# Mutating a minibinder against a Bacillaceae thioesterase

The starting design is a 65-residue minibinder that lays its first strand along a strand of its target, a thioesterase family protein from Bacillaceae (possibly just one domain of it). All structures and binding changes here are a computational model's predictions, not observations.

Target sequence: MNSVEMRKIYMDFHFVVDFDDVDYARVVYFGRYYTYAEKAEAHMLRQFGLSNKILCEEYNIGTPIVFSQCHYYQPARLEDQLVVKIQLHDLSEKGFSIHFEIYKEGNDSKLVSGKTDHRFININNFKSTRIPEDLYTKFSQIQKEVNNQW

Starting binder: MITVTIRQESPNSKLIEIEADKGVSKEEREEMLKIADYAIKNLVKGYLYEVESDDNKIKIRAYKN

The predicted pose of the binder on its target:
């Protein structure tokens, strides 16, 4: 199996807009785009053996969002087939950023672009924390491999 | 294009800014108001908040008791 090419395929997060994502006019609620980005991030982490469960239970680390910015170009609608493309940026011992773009599948129509900035915290006291070297190495690998796909 | 920025200013406060390009159409303004309503009802539900706005920008400053 070609790991680089297969990882590109699996790292893009593909889904169909569901009924509970849309308002009465069948347009996606703007806050659902953050949910889509979060699901894409979780999908990415799983490809590298990480998850929010592992971060919480094995490392006592949370990664709350402290800043986000989203640019909304066009709305998505019920039953649209979408793809989220994601990168990890600005990794440090204190946090990282997720950059994302959301498209209609099959025609490069960009609907949304944005970023979320995350801080590493200790989940027991909610204070900023330094992550251990093995976890930093894993995040560094993710940043390198995911960003090479763009 | 509408840009939404959310900043956690402290454990108990958020700043939400909704901004459109200059020359805001009636349709864009209506969408900005829907986004503001959504943010108040879902993102800062239960917070005390203040809203400041002009034609192309809505700023929501919210505090949790």
């Amino acid at each position: 199996m070609n790991s680089v090419e297969m990882r590109k395929i699996y790292m893009d997060f593909h889904f169909v807009v569901d009924f509970d994502d849309v308002d009465y006019a069948r347009v996606v609620y703007f806050g659902r785009y953050y949910t889509y980005a979060e699901k894409a991030e979780a999908h990415m982490l799983r490809q590298f053996g990480l998850s929010n469960k592992i971060l919480c239970e094995e490392y006592n680390i949370g990664t709350p969002i402290v800043f986000s910015q989203c640019h909304y170009y066009q709305p998505a609608r019920l039953e649209d087939q979408l793809v989220v493309k994601i990168q990890l940026h600005d990794l440090s011992e204190k946090g990282f950023s997720i950059h994302f773009e959301i498209y209609k599948e099959g025609n490069d129509s960009k609907l949304v672009s944005g970023k979320t900035d995350h801080r590493f915290i200790n989940i027991n006291n909610f204070k900023s924390t330094r992550i251990p070297e093995d976890l930093y190495t894993k995040f560094s690998q993710i940043q390198k491999e995911v960003n090479n796909q763009w | 294009m509408i840009t939404v920025t959310i900043r956690q200013e402290s454990p108990n406060s958020k700043l939400i800014e909704i901004e459109a390009d200059k020359g805001v159409s009636k349709e864009e303004r209506e969408e900005m108001l829907k986004i503001a309503d959504y943010a108040i009802k879902n993102l800062v539900k239960g917070y005390l908040y203040e809203v400041e706005s002009d034609d192309n920008k809505i700023k929501i400053r919210a505090y949790k008791n």

The two strands run antiparallel. Binder residues Ile2, Val4, Ile6 and Gln8 form backbone hydrogen bonds with target residues Tyr72, Cys70, Ser68 and Val66, respectively.

Side chains alternate between the faces of a strand. On one face, the binder's Thr3, Thr5 and Arg7, along with Met1 just before the strand, cover the target's Phe67, Gln69, His71 and Tyr73. On the other, binder Val4 meets target Phe30 and Tyr72, and binder Ile6 meets target Tyr34. The binder's helix adds Ile35, Tyr38 and Leu43 around target Phe30, which itself sits in a helix.

Every mutation is in the binder. Each mutant is made from, and compared with, the best design so far, called the parent.

## Mutant 1: Asp54Glu

Asp54Glu leaves the design about as likely to bind, by the model. This third-strand position makes no lasting contact with the target as either residue, and the swap keeps the negative charge while adding only a methylene. The parent stays.

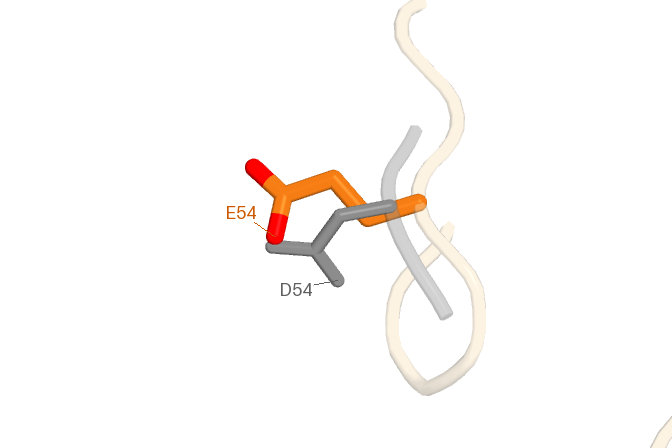
Asp54Glu, with no target residue near enough to draw; close-ups show the old side chain in gray, the new one in orange and target residues in blue. Dashes in these pictures mark polar contacts in a single prediction; only those that persist from model to model count as bonds in the text.

## Mutant 2: Ile2Trp and Ile6Leu

With Ile2Trp and Ile6Leu, the model finds binding far less likely. Both positions keep their backbone hydrogen bonds, and Trp2 adds contact with target Tyr72. However, Leu6 no longer reaches target Tyr34, and binder Met1 and Leu43 lose target His71 and Phe30, respectively. Isoleucine's β-branched shape suits strands, so replacing it twice may be costly, though neither mutation is tested alone. Both are dropped.

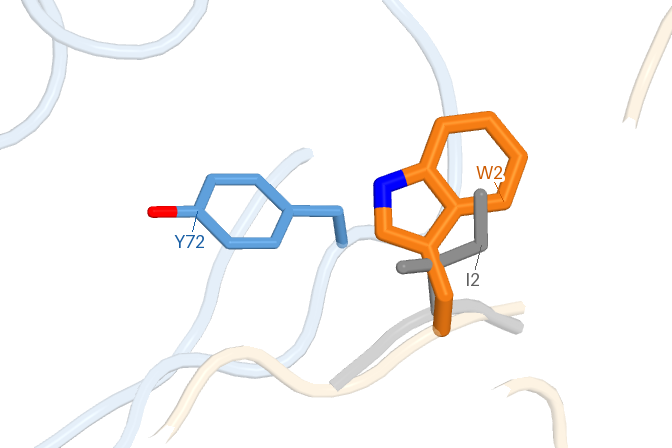
Ile2Trp beside target Tyr72.

## Mutant 3: Val4Ala and Ala39Gly

Val4Ala with Ala39Gly is predicted to be much less likely to bind. Ala4 retains target Phe30 and the backbone bond to Cys70, but loses Tyr72, which binder Ile35 now touches. Gly39 gives up alanine's faint contact with target Phe30, and binder Tyr38 and Leu43 also lose contacts. A smaller side chain could leave a cavity among the aromatic rings, and glycine could loosen the helix. Neither is kept.

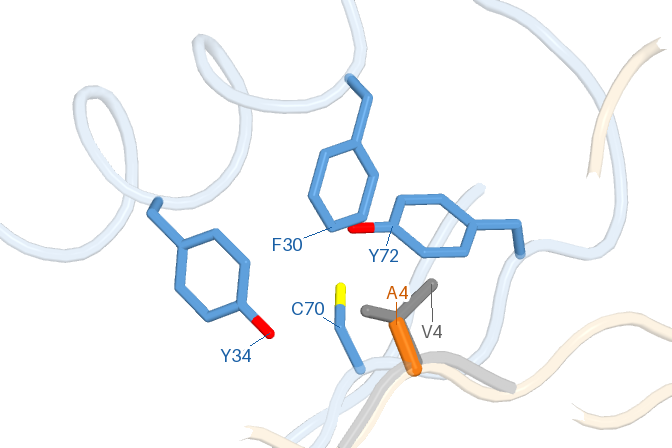
Val4Ala with target Phe30, Tyr34, Cys70 and Tyr72.

## Mutant 4: Arg7Leu

The modelled likelihood of binding hardly moves with Arg7Leu. Leucine lies against target Phe67 as arginine does, suggesting that this first-strand position contributes through its hydrocarbon portion and does not need the charge. Binder Leu43 loses target Phe30 without evident cost. Arg7 stays.

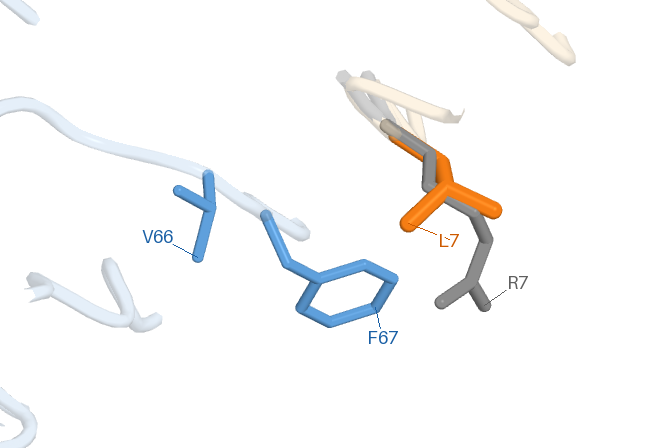
Arg7Leu near target Val66 and Phe67.

## Mutant 5: Asn65Gly

Asn65Gly makes binding neither more nor less likely in the model. This is the binder's last residue, and it stays clear of the target with or without a side chain. The parent is unchanged.

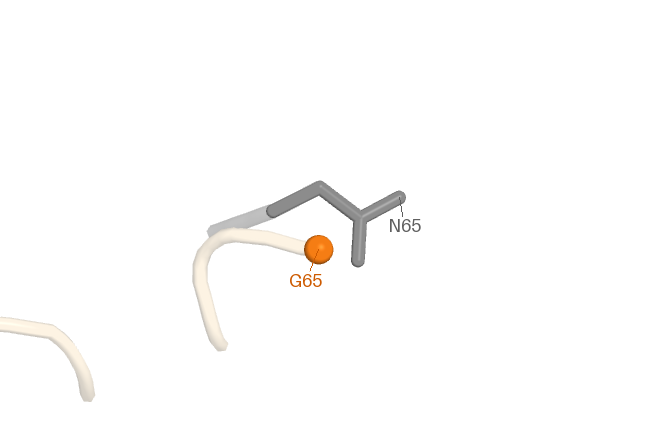
Asn65Gly, with no target residue in drawing range.

## Mutant 6: Thr5Asn and Pro11Met

Together, Thr5Asn and Pro11Met make the design more likely to bind, by the model. Asn5 preserves threonine's contact with target Phe67 and its hydrogen bond to Gln69, and also nestles against Gln69. An amide may suit this partly polar face of the strand. Loop position 11 has no persistent target contact before or after, but removing proline could change the loop's shape, so the credit cannot be divided. Binder Leu43 loses target Phe30. This mutant becomes the parent.

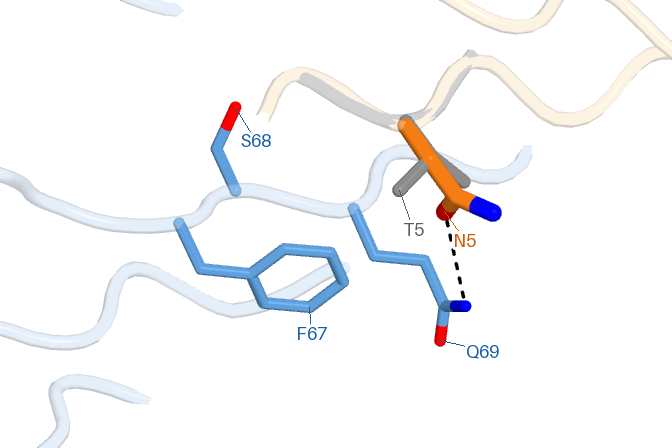
Thr5Asn alongside target Phe67, Ser68 and Gln69.

## Mutant 7: Tyr38Trp

Tyr38Trp raises the predicted likelihood of binding. From the binder's helix, tyrosine touches target Tyr29, Phe30 and Gly31; tryptophan keeps Phe30 and Gly31 and trades Tyr29 for Tyr34. Glycine has no side chain, so the broad indole plausibly fills the space over Gly31 between the target's rings. Binder Asn5 loses its close fit against target Gln69, yet the design improves. Trp38 is carried forward.

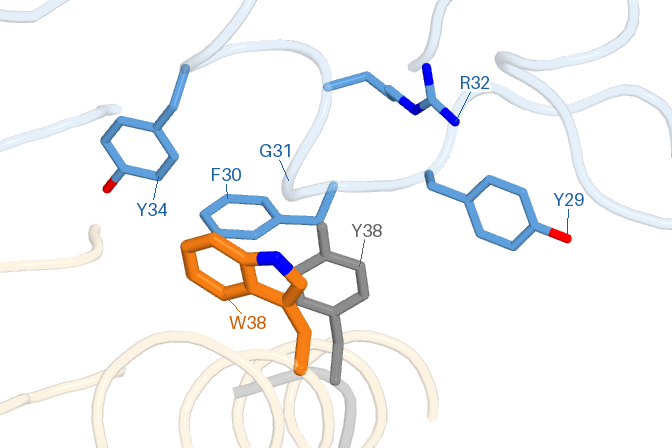
Tyr38Trp with target Tyr29, Phe30, Gly31, Arg32 and Tyr34.

## Mutant 8: Val4Asn

After Val4Asn, the design is far less likely to bind, according to the model. In the parent, Val4 rests on target Phe30 and pairs with the backbone of Cys70. Asn4 holds neither contact, and the binder adopts a different pose. The likely problem is that an amide is costly to bury among aromatic rings. Val4 stays.

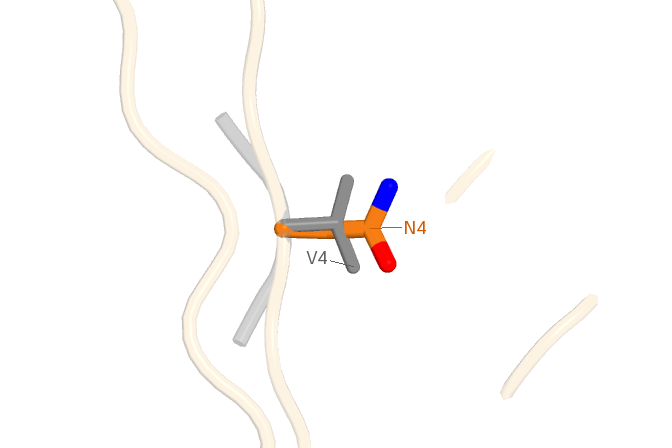
Val4Asn, with the parent laid onto the mutant's pose and no target residue close enough to draw.

## Mutant 9: Leu48Arg and Val51Ile

Leu48Arg and Val51Ile leave predicted binding essentially level. Both lie in the third strand, and neither engages the target before or after. Binder Asn5 settles against target Gln69 again without a clear benefit, so that contact alone seems to matter little. The pair is not kept.

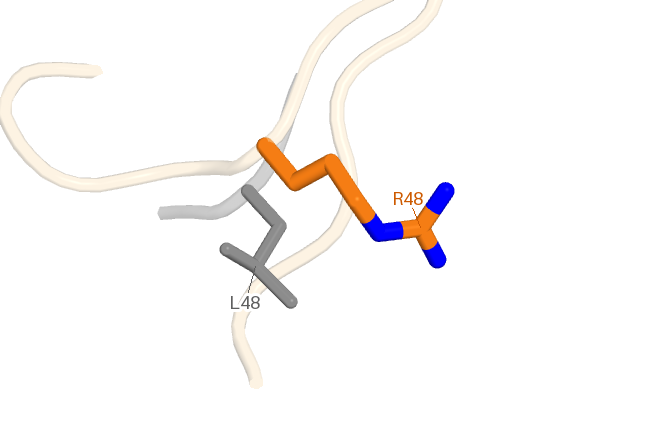
Leu48Arg, with no target residue near enough to show.

## Mutant 10: Glu31Gln and Ile35Leu

The model rates Glu31Gln with Ile35Leu less likely to bind. Both are in the binder's helix. Gln31 gains a contact with target Phe30 that glutamate lacks, and Leu35 touches that ring as isoleucine does. Meanwhile, binder Val4 and Trp38 both lose it. The new side chains may disturb the fit around Phe30, so a gained contact need not be a net gain. The parent stands.

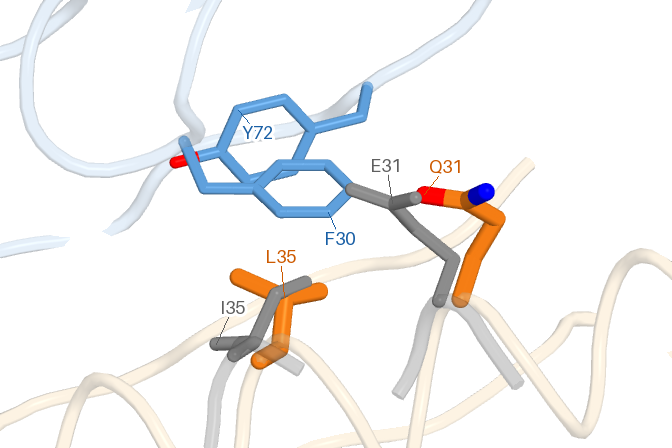
Ile35Leu and Glu31Gln with target Phe30 and Tyr72.

## Mutant 11: Thr3Ala and Asn5Gly

Binding becomes much less likely in the model with Thr3Ala and Asn5Gly. Ala3 still touches target His71, but loses the hydrogen bond to it and the contact with Gln69. Gly5 only grazes target Ser68 and Gln69, giving up the Phe67 contact and the hydrogen bond to Gln69. Stripping this face of polar partners probably hurts, and glycine also favors strands poorly. Both are discarded.

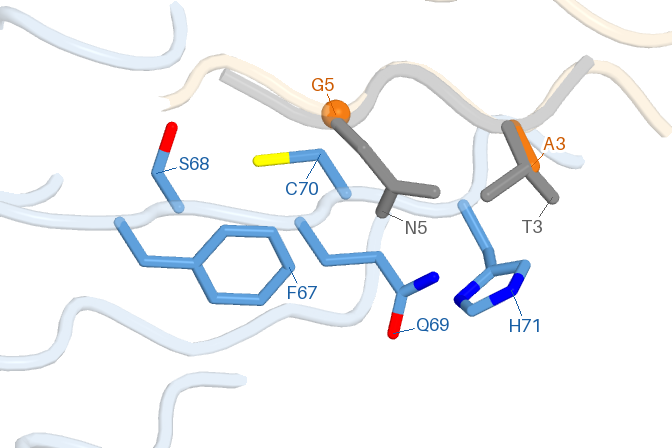
Thr3Ala and Asn5Gly opposite target Phe67, Ser68, Gln69, Cys70 and His71.

## Mutant 12: Met1Trp and Trp38Ile

Met1Trp plus Trp38Ile sharply lowers the modelled chance of binding. Trp1 touches target His71 and Tyr73, just as methionine does. Ile38 keeps target Phe30 but no longer reaches Gly31 or Tyr34. The contacts point to position 38, where a short, branched side chain cannot cover what an indole does, although a cost from Trp1 cannot be excluded. The parent is retained.

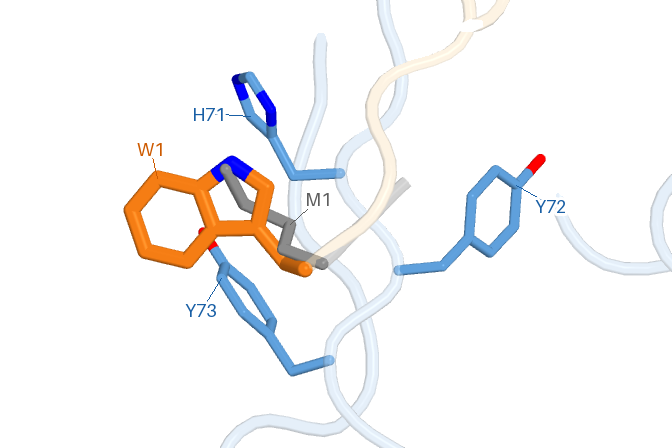
Met1Trp with target His71, Tyr72 and Tyr73.

## Mutant 13: Gln8Gly, Met11Arg and Trp38Phe

The combination of Gln8Gly, Met11Arg and Trp38Phe is far less likely to bind, by the model. Gly8 keeps the backbone bond to target Val66 but has no side chain to set against it. Arg11 loses methionine's marginal contact with target Phe126. Phe38 returns to tyrosine's pattern, touching target Tyr29, Phe30 and Gly31 but not Tyr34. That fits a preference for tryptophan, though a more flexible strand end may contribute too. None is kept.

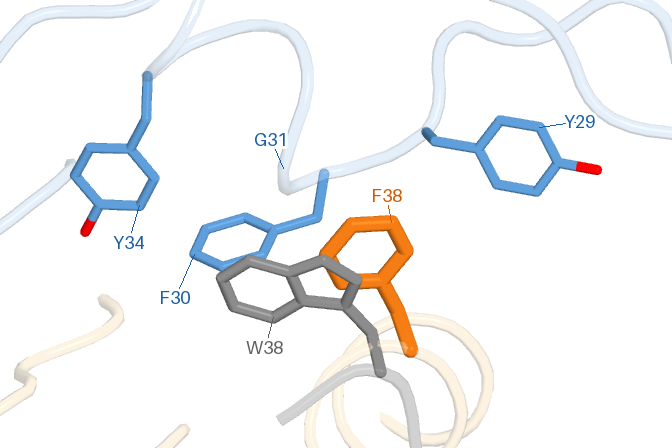
Trp38Phe with target Tyr29, Phe30, Gly31 and Tyr34.

## Mutant 14: Asn12Thr, Asn42Glu and Leu43Val

With Asn12Thr, Asn42Glu and Leu43Val, the model judges binding more likely. Position 12 is in a loop and positions 42 and 43 are in the helix; none holds a target contact in parent or mutant. Binder Asn5 regains its fit against target Gln69, but that also happens in mutants that do not improve. The contacts do not explain this result. All three mutations pass into the new parent.

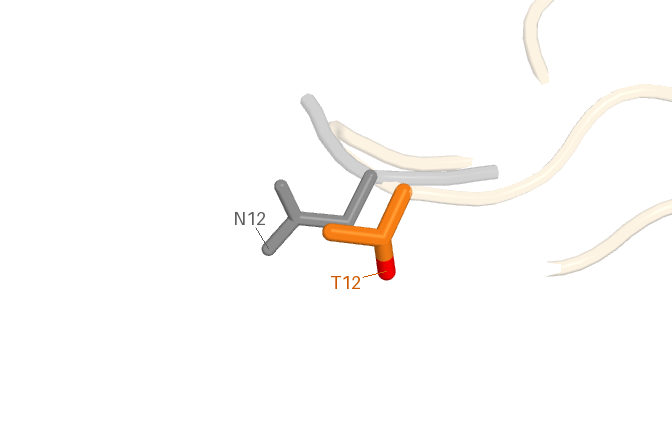
Asn12Thr, with no target residue within drawing distance.

## Mutant 15: Val4Asn and Lys59Thr

Val4Asn paired with Lys59Thr is predicted to be less likely to bind. Asn4 keeps the backbone bond to target Cys70 and hydrogen-bonds to Tyr34, but loses Phe30. Binder Glu31 loses a contact the parent makes with target Tyr72, and Asn5 its fit against Gln69. Position 59, in the fourth strand, is off the interface throughout. The new hydrogen bond apparently does not repay the lost nonpolar contact. The parent stays.

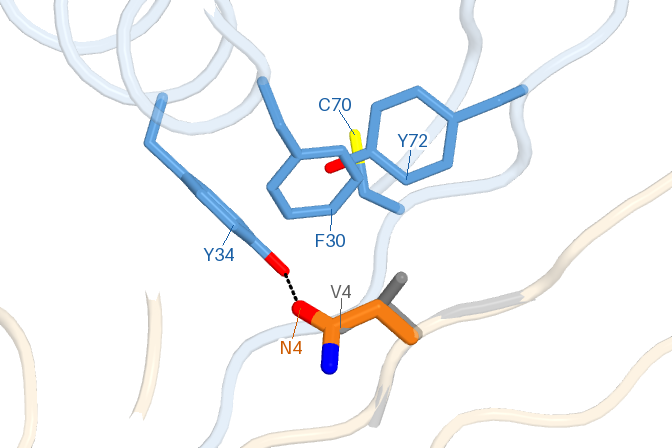
Val4Asn among target Phe30, Tyr34, Cys70 and Tyr72.

## Mutant 16: Val4Asn and Val44Leu

The predicted chance of binding falls steeply with Val4Asn and Val44Leu. The model cannot place this binder reliably, so its contacts cannot be read. In the parent, Val44 lies in a loop without touching the target, while Val4 meets target Phe30. That makes Asn4 the likelier cause, though this is an inference. Both are dropped.

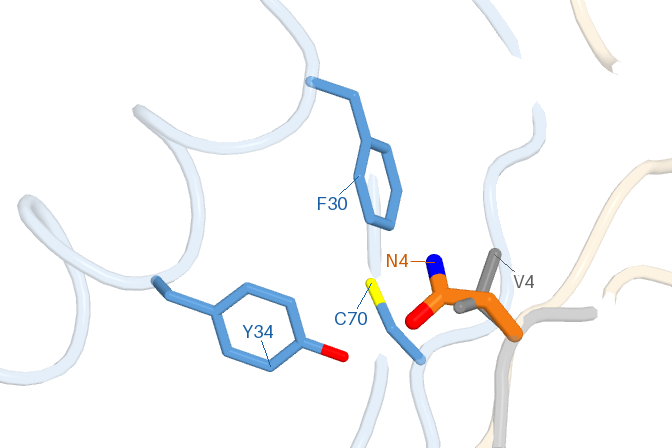
Val4Asn, with the mutant laid onto the parent's pose beside target Phe30, Tyr34 and Cys70.

## Mutant 17: Val4Asn

Val4Asn alone makes the current parent much less likely to bind, by the model. The backbone bond to target Cys70 survives, but the side chain leaves Phe30 for Tyr72. Binder Ile35 also gains target Tyr72, while Ile2 and Glu31 lose their side-chain contacts with it. This single mutation suggests that backbone pairing cannot make up for an ill-suited side chain. Valine is retained.

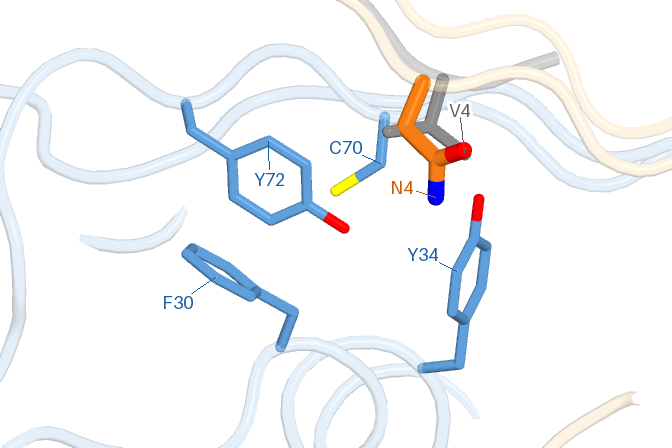
Val4Asn with target Phe30, Tyr34, Cys70 and Tyr72.

## Mutant 18: Val4Asn and Lys26Glu

Val4Asn with Lys26Glu comes out far less likely to bind in the model. Helix position 26 stays off the target with either charge. Asn4 keeps the backbone bond to target Cys70, lies against Tyr72 and hydrogen-bonds to both Tyr34 and Tyr72, yet again loses Phe30. Binder Ile2, Glu31 and Ile35 shift their contacts as in the previous mutant. Even with hydrogen-bond partners, an amide seems a poor substitute for valine here. The parent is kept.

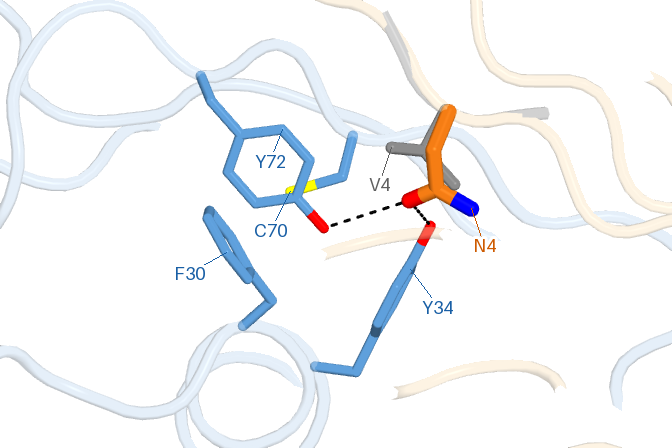
Val4Asn surrounded by target Phe30, Tyr34, Cys70 and Tyr72.

## The final design

The best design overall is mutant 14, which carries Thr5Asn, Pro11Met, Asn12Thr, Tyr38Trp, Asn42Glu and Leu43Val.

Final binder: MITVNIRQESMTSKLIEIEADKGVSKEEREEMLKIADWAIKEVVKGYLYEVESDDNKIKIRAYKN

By the model, it is far more likely to bind than the starting design, and its interface is predicted with confidence. The original strand pairing remains. Binder Ile2 and Glu31 rest against target Tyr72, and binder Lys34 forms a salt bridge with target Asp23.

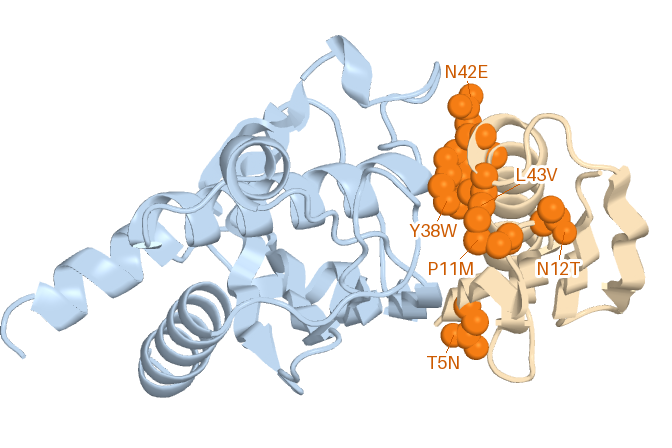
The final complex, with the target in pale blue, the binder in pale orange and side chains that differ from the start as orange spheres.

## What this target wants from a binder

The predictions favor a strand paired with the target from Val66 to Tyr72, backed by a helix covering target Phe30, Gly31 and Tyr34. The clearest preferences, each shown by a single mutation, are for nonpolar valine over asparagine at binder position 4 and for tryptophan over tyrosine at 38.

Evidence from combined mutations is less certain. It favors isoleucine at binder positions 2, 6 and 35, and glutamine at 8 against target Val66. It also favors small hydrogen-bonding side chains, threonine at 3 and asparagine at 5, facing target His71 and Gln69. Binder position 7 accepts either arginine or leucine against target Phe67.

The predictions argue against burying an amide at binder position 4, shrinking the side chain at 38, trimming the pairing strand to alanine or glycine, and disturbing the fit around target Phe30. Mutations confined to positions off the interface mostly change little, though one such set helps for reasons the contacts do not reveal.